# Side-chain changes in a minibinder against a bacterial GTP-binding protein

The target, a bacterial GTP-binding protein, has the sequence: MVEYAFTKVLVFSDTRVGVKTFITRYCNAYPENYKPTLGVNIFTLDIKTRKGEKVSIYFWDVAETPIWDSLKPIYYQLADAAVILYDITNVESIARITERCLKIRESSGDIPLMLLGNKVDIEDKREVSKEQGIEIQNRHNISFFEEVSFNTGENVNDALEEFTRIIIDHYRLNRGE

The starting design, a helical minibinder of 76 residues, is: GLSKKEQKKLLKELKKAHRAAIKKSGGSIKKKVEADKDANKAYSEFIENVDDPEVREQGLEAAKKALNKINKNLKQ

The predicted pose of the binder on its target:
């Protein structure tokens, strides 16, 4: 039995490859489910906490295509949490993080955010330092930050487990628990 | 392509089908998220392929209404 269901966790990334790899390797979606419908693709992660609690997380990948612009406010509202992905080998991938954090706060309020710097397995091509990631985390009060590799799995499961716990704790606090 | 009149008729049929799909989607949160799949695909294809600006805007407004109703239901 599912004990928690978080039906809207937003995912933002400047690259489609990172999101596709995340979906393919860690979520309950097939590649065909990656095709957006009404400007959004929704995919699921079913995970257990260390206490055995069953959690379903519905990730929303909102398309950037302008035809869907008038629908975006609906997608950004009432989110349970959000994930912001960047690429540590590409400094341009952090350019929009401030804009995204502000939009999330405006649309959904003070929800948990996770920042993930992908491609930690390619250290020799690093352009974004870990200290820069921590600075972004502090600037935007991001609940959790980690560098990961979706290709190798480094830090991914630990990040998902920790973020799931943060979302549950936030949910309980909002219910007065 | 389709004439403006034909585009409006198709939009009316899509609204009816989508409303019916939402009505049948009771039950778990997972069922609610998944039940709109085919209707939402039809709306998506309609909006991407319709060339009359008025009809496209009407399609987007219909989609907004349906999505707002789903948001309200998911919040509960």
């Amino acid at each position: 039995m599912v004990e928690y269901a978080f039906t809207k966790v937003l995912v933002f990334s400047d690259t489609r490859v990172g999101v596709k790899t995340f979906i393919t390797r860690y979520c309950n979606a097939y590649p065909e489910n990656y095709k957006p419908t009404l400007g959004v693709n929704i995919f699921t992660l079913d995970i257990k906490t260390r206490k055995g609690e069953k959690v379903s997380i519905y990730f929303w990948d909102v398309a950037e295509t302008p035809i869907w612009d008038s629908l975006k406010p609906i997608y950004y509202q009432l989110a349970d949490a959000a994930v912001i992905l960047y690429d540590i080998t590409n400094v341009e991938s952090i350019a929009r993080i401030t804009e995204r954090c502000l939009k999330i706060r405006e649309s959904s309020g003070d929800i948990p955010l996770m920042l993930l710097g992908n491609k930690v397995d390619i250290e020799d091509k690093r352009e974004v330092s870990k200290e820069q990631g921590i600075e972004i985390q502090n600037r935007h009060n991001i609940s959790f930050f980690e560098e990961v590799s979706f290709n190798t799995g480094e830090n991914v499961n630990d990040a998902l487990e920790e973020f799931t716990r943060i979302i549950i704790d936030h949910y309980r606090l909002n219910r007065g628990e | 392509g389709l004439s403006k009149k034909e585009q409006k008729k198709l939009l009316k049929e899509l609204k009816k089908a989508h409303r019916a799909a939402i009505k049948k989607s009771g039950g778990s949160i997972k069922k609610k998220v998944e039940a709109d799949k085919d209707a939402n695909k039809a709306y998506s294809e309609f909006i991407e392929n319709v060339d009359d600006p008025e009809v496209r805007e009407q399609g987007l407004e219909a989609a907004k209404k349906a999505l707002n109703k789903i948001n309200k239901n998911l919040k509960q």

All structures and binding outcomes here come from prediction, not experiment.

The site on the target spans a helical stretch (I67, W68, S70, L71, I74), neighboring strands (T7, K8, I42, Y58) and loops bearing L38 and L78. The binder meets this largely hydrophobic surface with its second and third helices.

## 1. E48->D + L67->I

Incorporating E48->D + L67->I is predicted to reduce affinity relative to the starting design. Binder E48 originally rests against target W68, and binder L67 against target L71, I74 and Y75. The variant cannot be placed reliably. Aspartate's shorter reach or isoleucine's branching near the backbone could each spoil the fit.

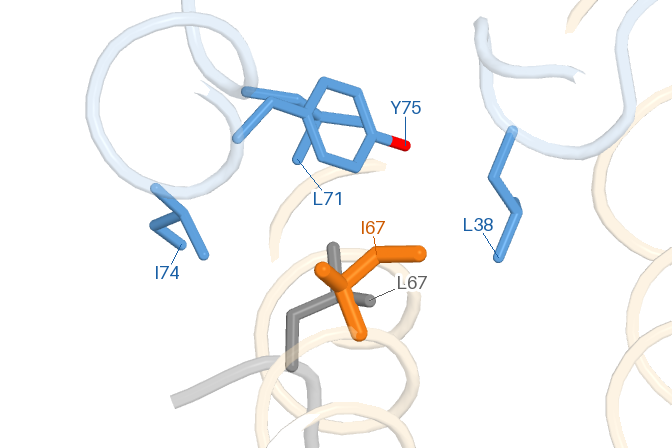
Binder L67->I near target L38, L71, I74 and Y75, with the old side chain gray, the new one orange and target residues blue. In every panel, a dashed line is a polar contact in that particular model; the text goes by what most predictions agree on, which may be fewer bonds.

## 2. K41->L + S44->G

For K41->L + S44->G, the computed verdict is destabilizing for binding. Binder K41 only grazes target T37, whereas binder S44 contacts target T37 and L38 and hydrogen-bonds to the latter's backbone. The variant's position is uncertain. Glycine removes the side chain and favors helices poorly, although its effect is not isolated.

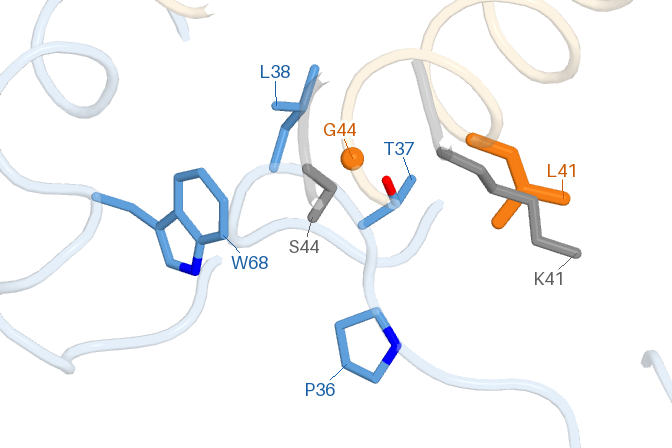
Binder S44->G and K41->L beside target P36, T37, L38 and W68.

## 3. Y43->R + L60->M

In the Y43->R + L60->M variant, the binder's modelled hold on the target is weaker, and no dependable arrangement emerges. Binder Y43 has only marginal contact with target L38, while binder L60 lies against target W68 and L71. Flexible methionine may fill that space less well, or the arginine may be responsible.

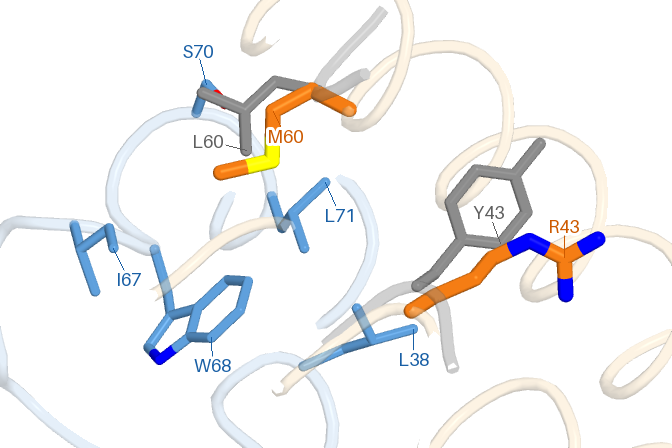
Binder L60->M and Y43->R near target L38, W68 and L71.

## 4. S44->Y

With S44->Y, the predicted interaction is weakened. The binder's small serine sits close against target T37 and L38, and the tyrosine variant has no well-defined placement. An aromatic ring is probably too bulky so near this loop.

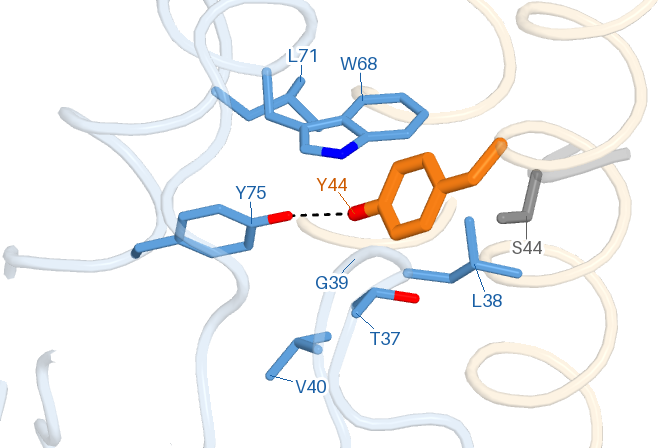
Binder S44->Y among target T37, L38, V40 and W68.

## 5. I47->A + L74->I

Variant I47->A + L74->I is predicted to be affinity-lowering. Binder I47 covers target I67 and W68, and binder L74 touches target T7. The new complex is too uncertain to read. Alanine would give up hydrophobic surface, but reshaping position 74 may also contribute.

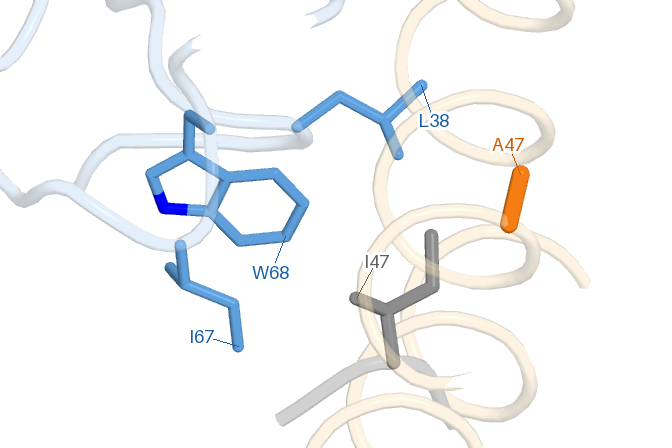
Binder I47->A, laid onto the earlier design's pose, with target L38, I67 and W68.

## 6. L67->R + L74->F

Compared with the best design so far, still the starting one, L67->R + L74->F shows a large loss of predicted affinity and no credible docking. Arginine would bring charge to where binder L67 meets target L71, I74 and Y75, a likely penalty. Phenylalanine would add bulk beside target T7, and the two effects cannot be separated.

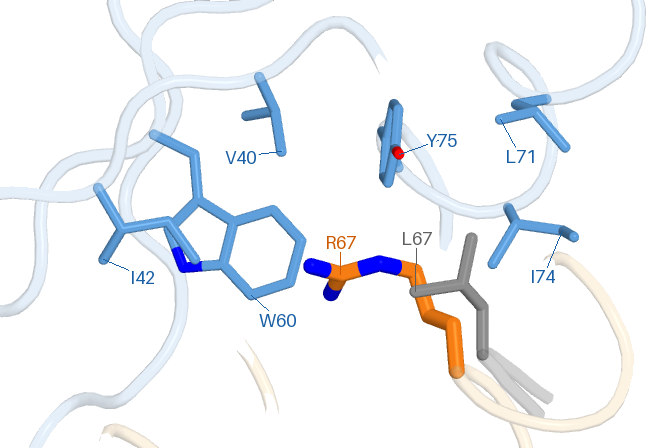
Binder L67->R, laid onto the earlier design's pose, with target W60, L71, I74 and Y75.

## 7. V33->L

Incorporating V33->L is expected to reduce affinity. Binder V33 fits against target I42 and Y58, while the leucine variant finds no settled position. Both residues are hydrophobic, so the difficulty is probably leucine's greater length.

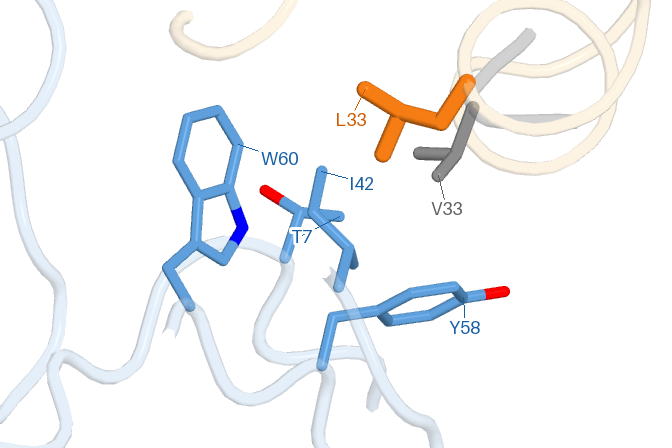
Binder V33->L facing target T7, I42, Y58 and W60.

## 8. N40->L

For N40->L, the computed verdict is roughly neutral for binding. Either side chain contacts target L38. Binder K37 gains contact and a backbone hydrogen bond with target I42, and binder K41 settles against target T37, but binder I47 leaves target I67. These changes may offset one another, and the mutation is not kept.

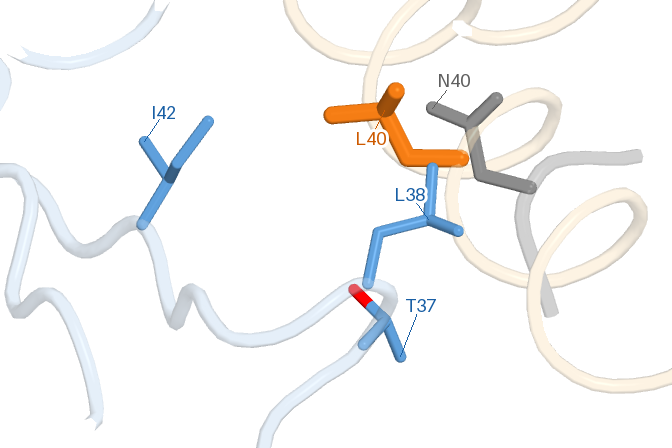
Binder N40->L beside target T37, L38 and I42.

## 9. K30->R

In the K30->R variant, the binder's predicted hold is essentially unchanged. Binder K30 lies against target Y58, whereas the arginine forms a salt bridge with target D46. An exposed ion pair competes with water, which may explain why the exchange brings no benefit. Lysine stays.

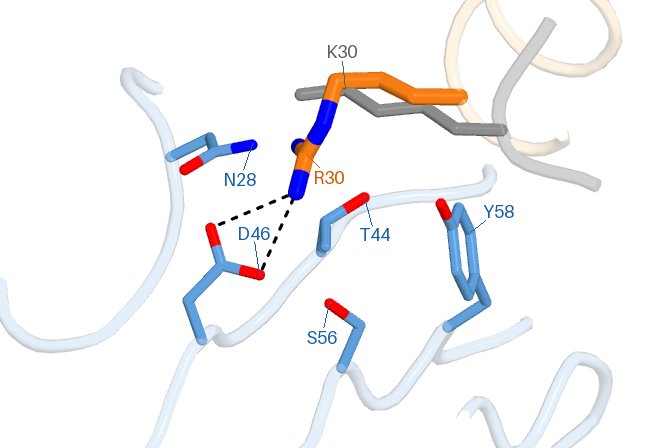
Binder K30->R near target D46, S56 and Y58.

## 10. A63->Q

With A63->Q, the modelled interaction is greatly strengthened. Binder A63 touches target L38, but the longer glutamine reaches target L71, and the binder shifts. Binder N40 trades its contact with target L38 for a hydrogen bond to the target V40 backbone, and binder K37 meets target I42. Binder S44 loses its hydrogen bond to target L38 and takes over from binder E48 against target W68.

The gain plausibly reflects this reseating as much as the glutamine's own contact. The variant becomes the best design so far.

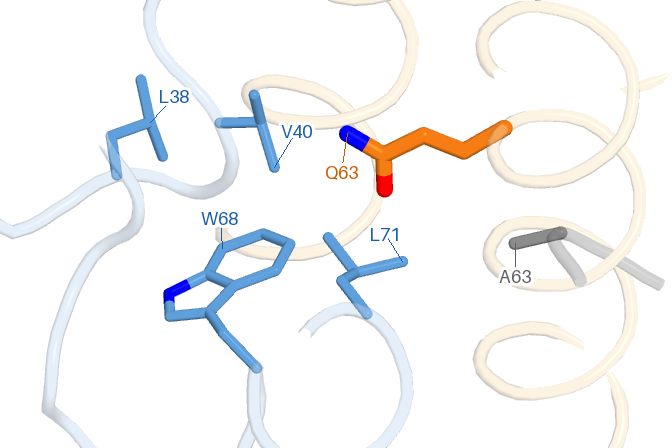
Binder A63->Q among target L38, V40, W68 and L71.

## 11. L60->N + N71->W

Variant L60->N + N71->W is predicted to be strongly affinity-lowering, with no trustworthy placement. Asparagine puts a short polar group where binder L60 covers target W68 and L71. Tryptophan puts a large ring where binder N71 touches target K8. Either could disrupt the interface.

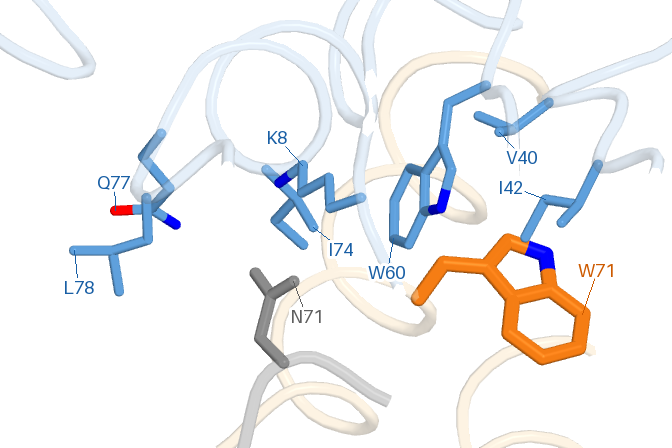
Binder N71->W, laid onto the earlier design's pose, with target K8, I74, Q77 and L78.

## 12. I29->P + N68->Q

Compared with the best design so far, I29->P + N68->Q shows a gain in predicted affinity. Binder position 29 makes no consistent target contact before or after, and position 68 touches target I74 in both designs. The contacts therefore do not explain the gain, and neither mutation can be credited alone. Both are carried forward with Q63.

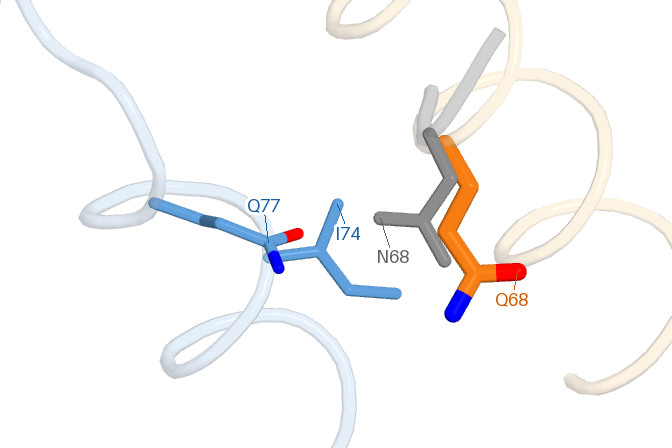
Binder N68->Q beside target I74 and Q77.

## 13. K37->E + Q68->N

Incorporating K37->E + Q68->N is predicted to reduce affinity sharply, leaving the binder's position unresolved. Binder K37 lies along target I42 and hydrogen-bonds to target T44, while binder Q68 touches target I74. Since earlier designs accommodate N68, the shorter, oppositely charged glutamate is the likelier cause, though it is not tested alone.

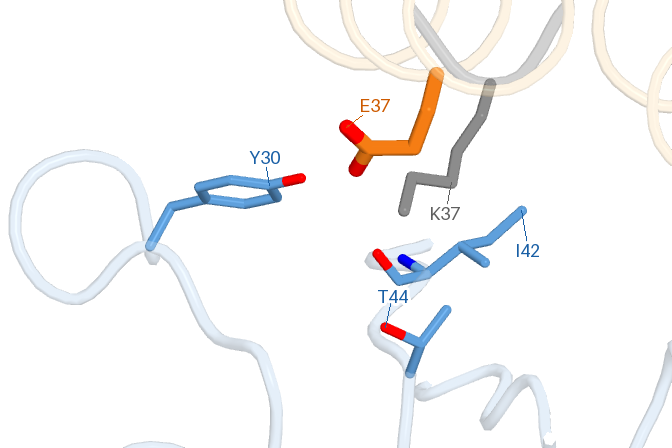
Binder K37->E near target Y30, I42 and T44.

## 14. R19->K + S44->A

For R19->K + S44->A, the computed verdict is destabilizing for binding. Binder position 19, in the first helix, has no lasting target contact with either residue. Binder A44 keeps serine's contact with target L38 and adds target W68, but binder E34 loses its hydrogen bond to target Y58. The added nonpolar contact apparently does not compensate.

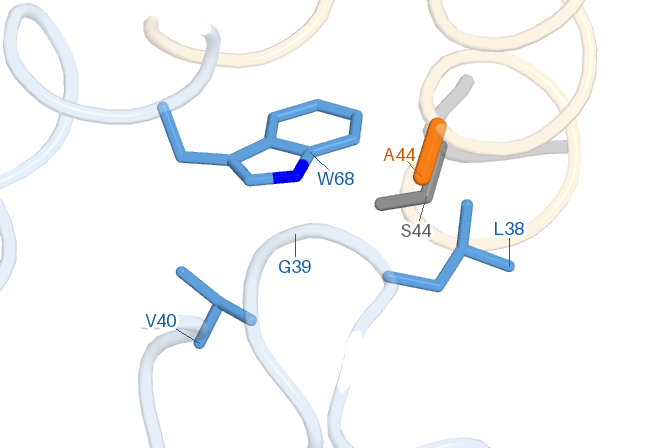
Binder S44->A beside target L38, G39, V40 and W68.

## 15. R19->K

In the R19->K variant, the modelled hold is about the same, and the mutation is not retained. The position remains clear of the target, although binder N71 gains a contact with target L78. This points to S44->A as the cause of the preceding loss. Serine's small, polar side chain seems to suit position 44 better than glycine, alanine or tyrosine.

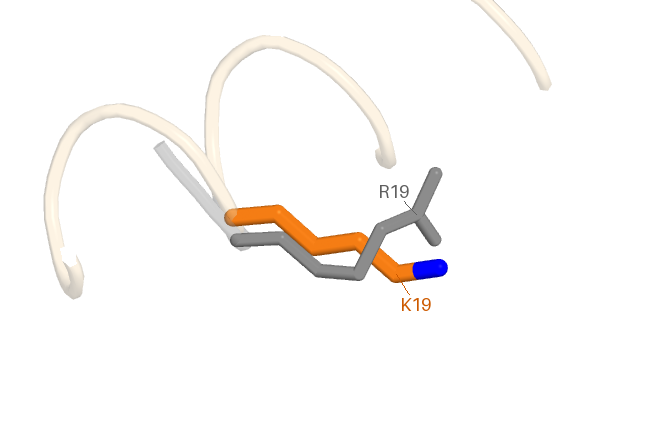
Binder R19->K, with no target residue near enough to be drawn.

## 16. L60->R

With L60->R, the predicted interaction is severely weakened, and the binder cannot be positioned with any certainty. Arginine would press a charge against target W68 and L71, which binder L60 covers. Together with the methionine and asparagine designs, this suggests a preference for both leucine's shape and its hydrophobicity.

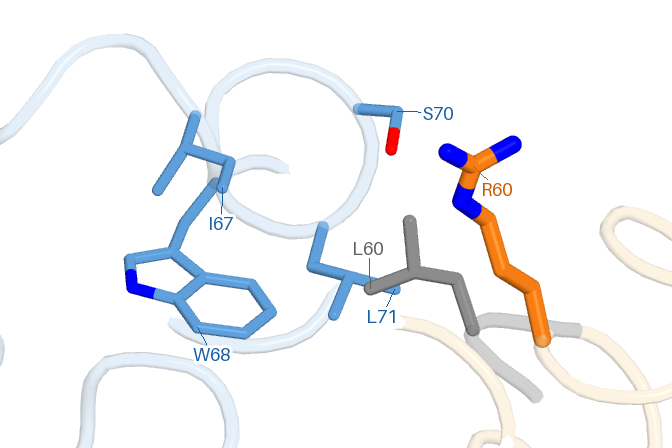
Binder L60->R facing target I67, W68, S70 and L71.

## 17. R56->E

Variant R56->E is predicted to be strongly affinity-lowering. Binder R56 rests against target I67, and the glutamate variant has no reliable bound arrangement. No salt bridge to the target is lost, so reduced reach or a broader effect of reversing the charge may be responsible.

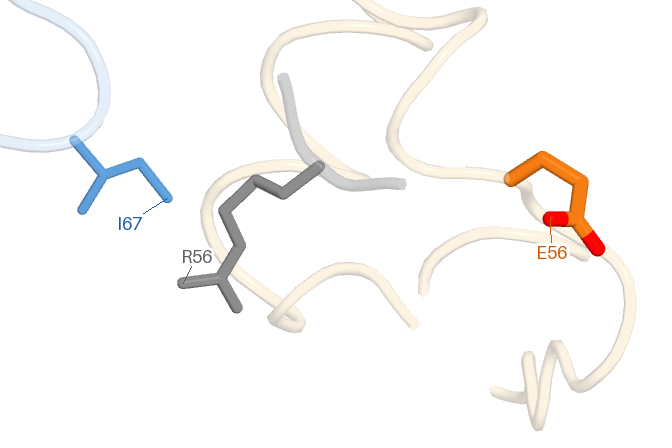
Binder R56->E, laid onto the earlier design's pose, with target I67.

## 18. K31->E + R56->L

Compared with the best design so far, K31->E + R56->L shows a large loss of predicted affinity. Binder position 31 makes no regular target contact in either form. The binder shifts, and its L56 meets target W68 where R56 met target I67. Both replacements at 56 are shorter and lack the positive charge, suggesting that arginine helps seat the binder, although K31->E may contribute here.

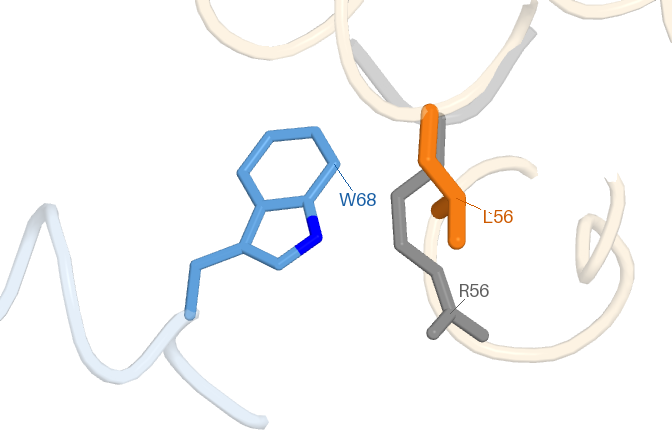
Binder R56->L near target W68, with the old binder laid onto the new pose.

## The final design and what the target favors

The best design overall is design 12, carrying I29->P + A63->Q + N68->Q. Its interface is modelled with confidence, and its predicted binding is far better than that of the starting design.

Its sequence is: GLSKKEQKKLLKELKKAHRAAIKKSGGSPKKKVEADKDANKAYSEFIENVDDPEVREQGLEAQKKALQKINKNLKQ

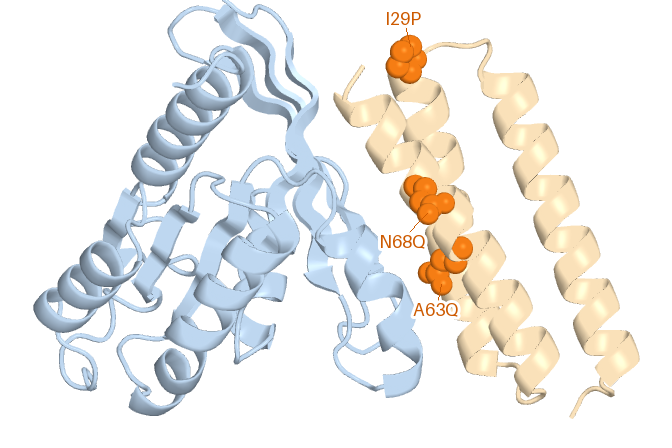
The final complex, with the target pale blue, the binder pale orange and side chains that differ from the start as orange spheres.

The predictions favor a closely fitted hydrophobic center: binder I47 against target I67 and W68, binder L60 against target W68 and L71, and binder L67 against target V40, W60 and L71. Beside it, they favor glutamine at binder position 63, reaching target L71, and arginine at 56, over target I67. Compact side chains suit binder positions 33 and 44, with valine against target Y58 and serine against target L38.

Polar contacts surround this center. Binder E34, K37 and N40 hydrogen-bond to target Y58, T44 and the V40 backbone, respectively, and binder N71 to target K8, Q77 and the I74 backbone. Binder E48 and K75 form salt bridges with target K35 and D80. Most of these contacts are not tested individually.

The predictions tolerate lysine at binder position 19 and, in the starting design, arginine at 30 or leucine at 40. They disfavor added bulk at 33 or 44, alanine at 44, and charge at 60 or its reversal at 56. Paired mutations also caution against shrinking I47, placing charge at 67 or making 37 acidic.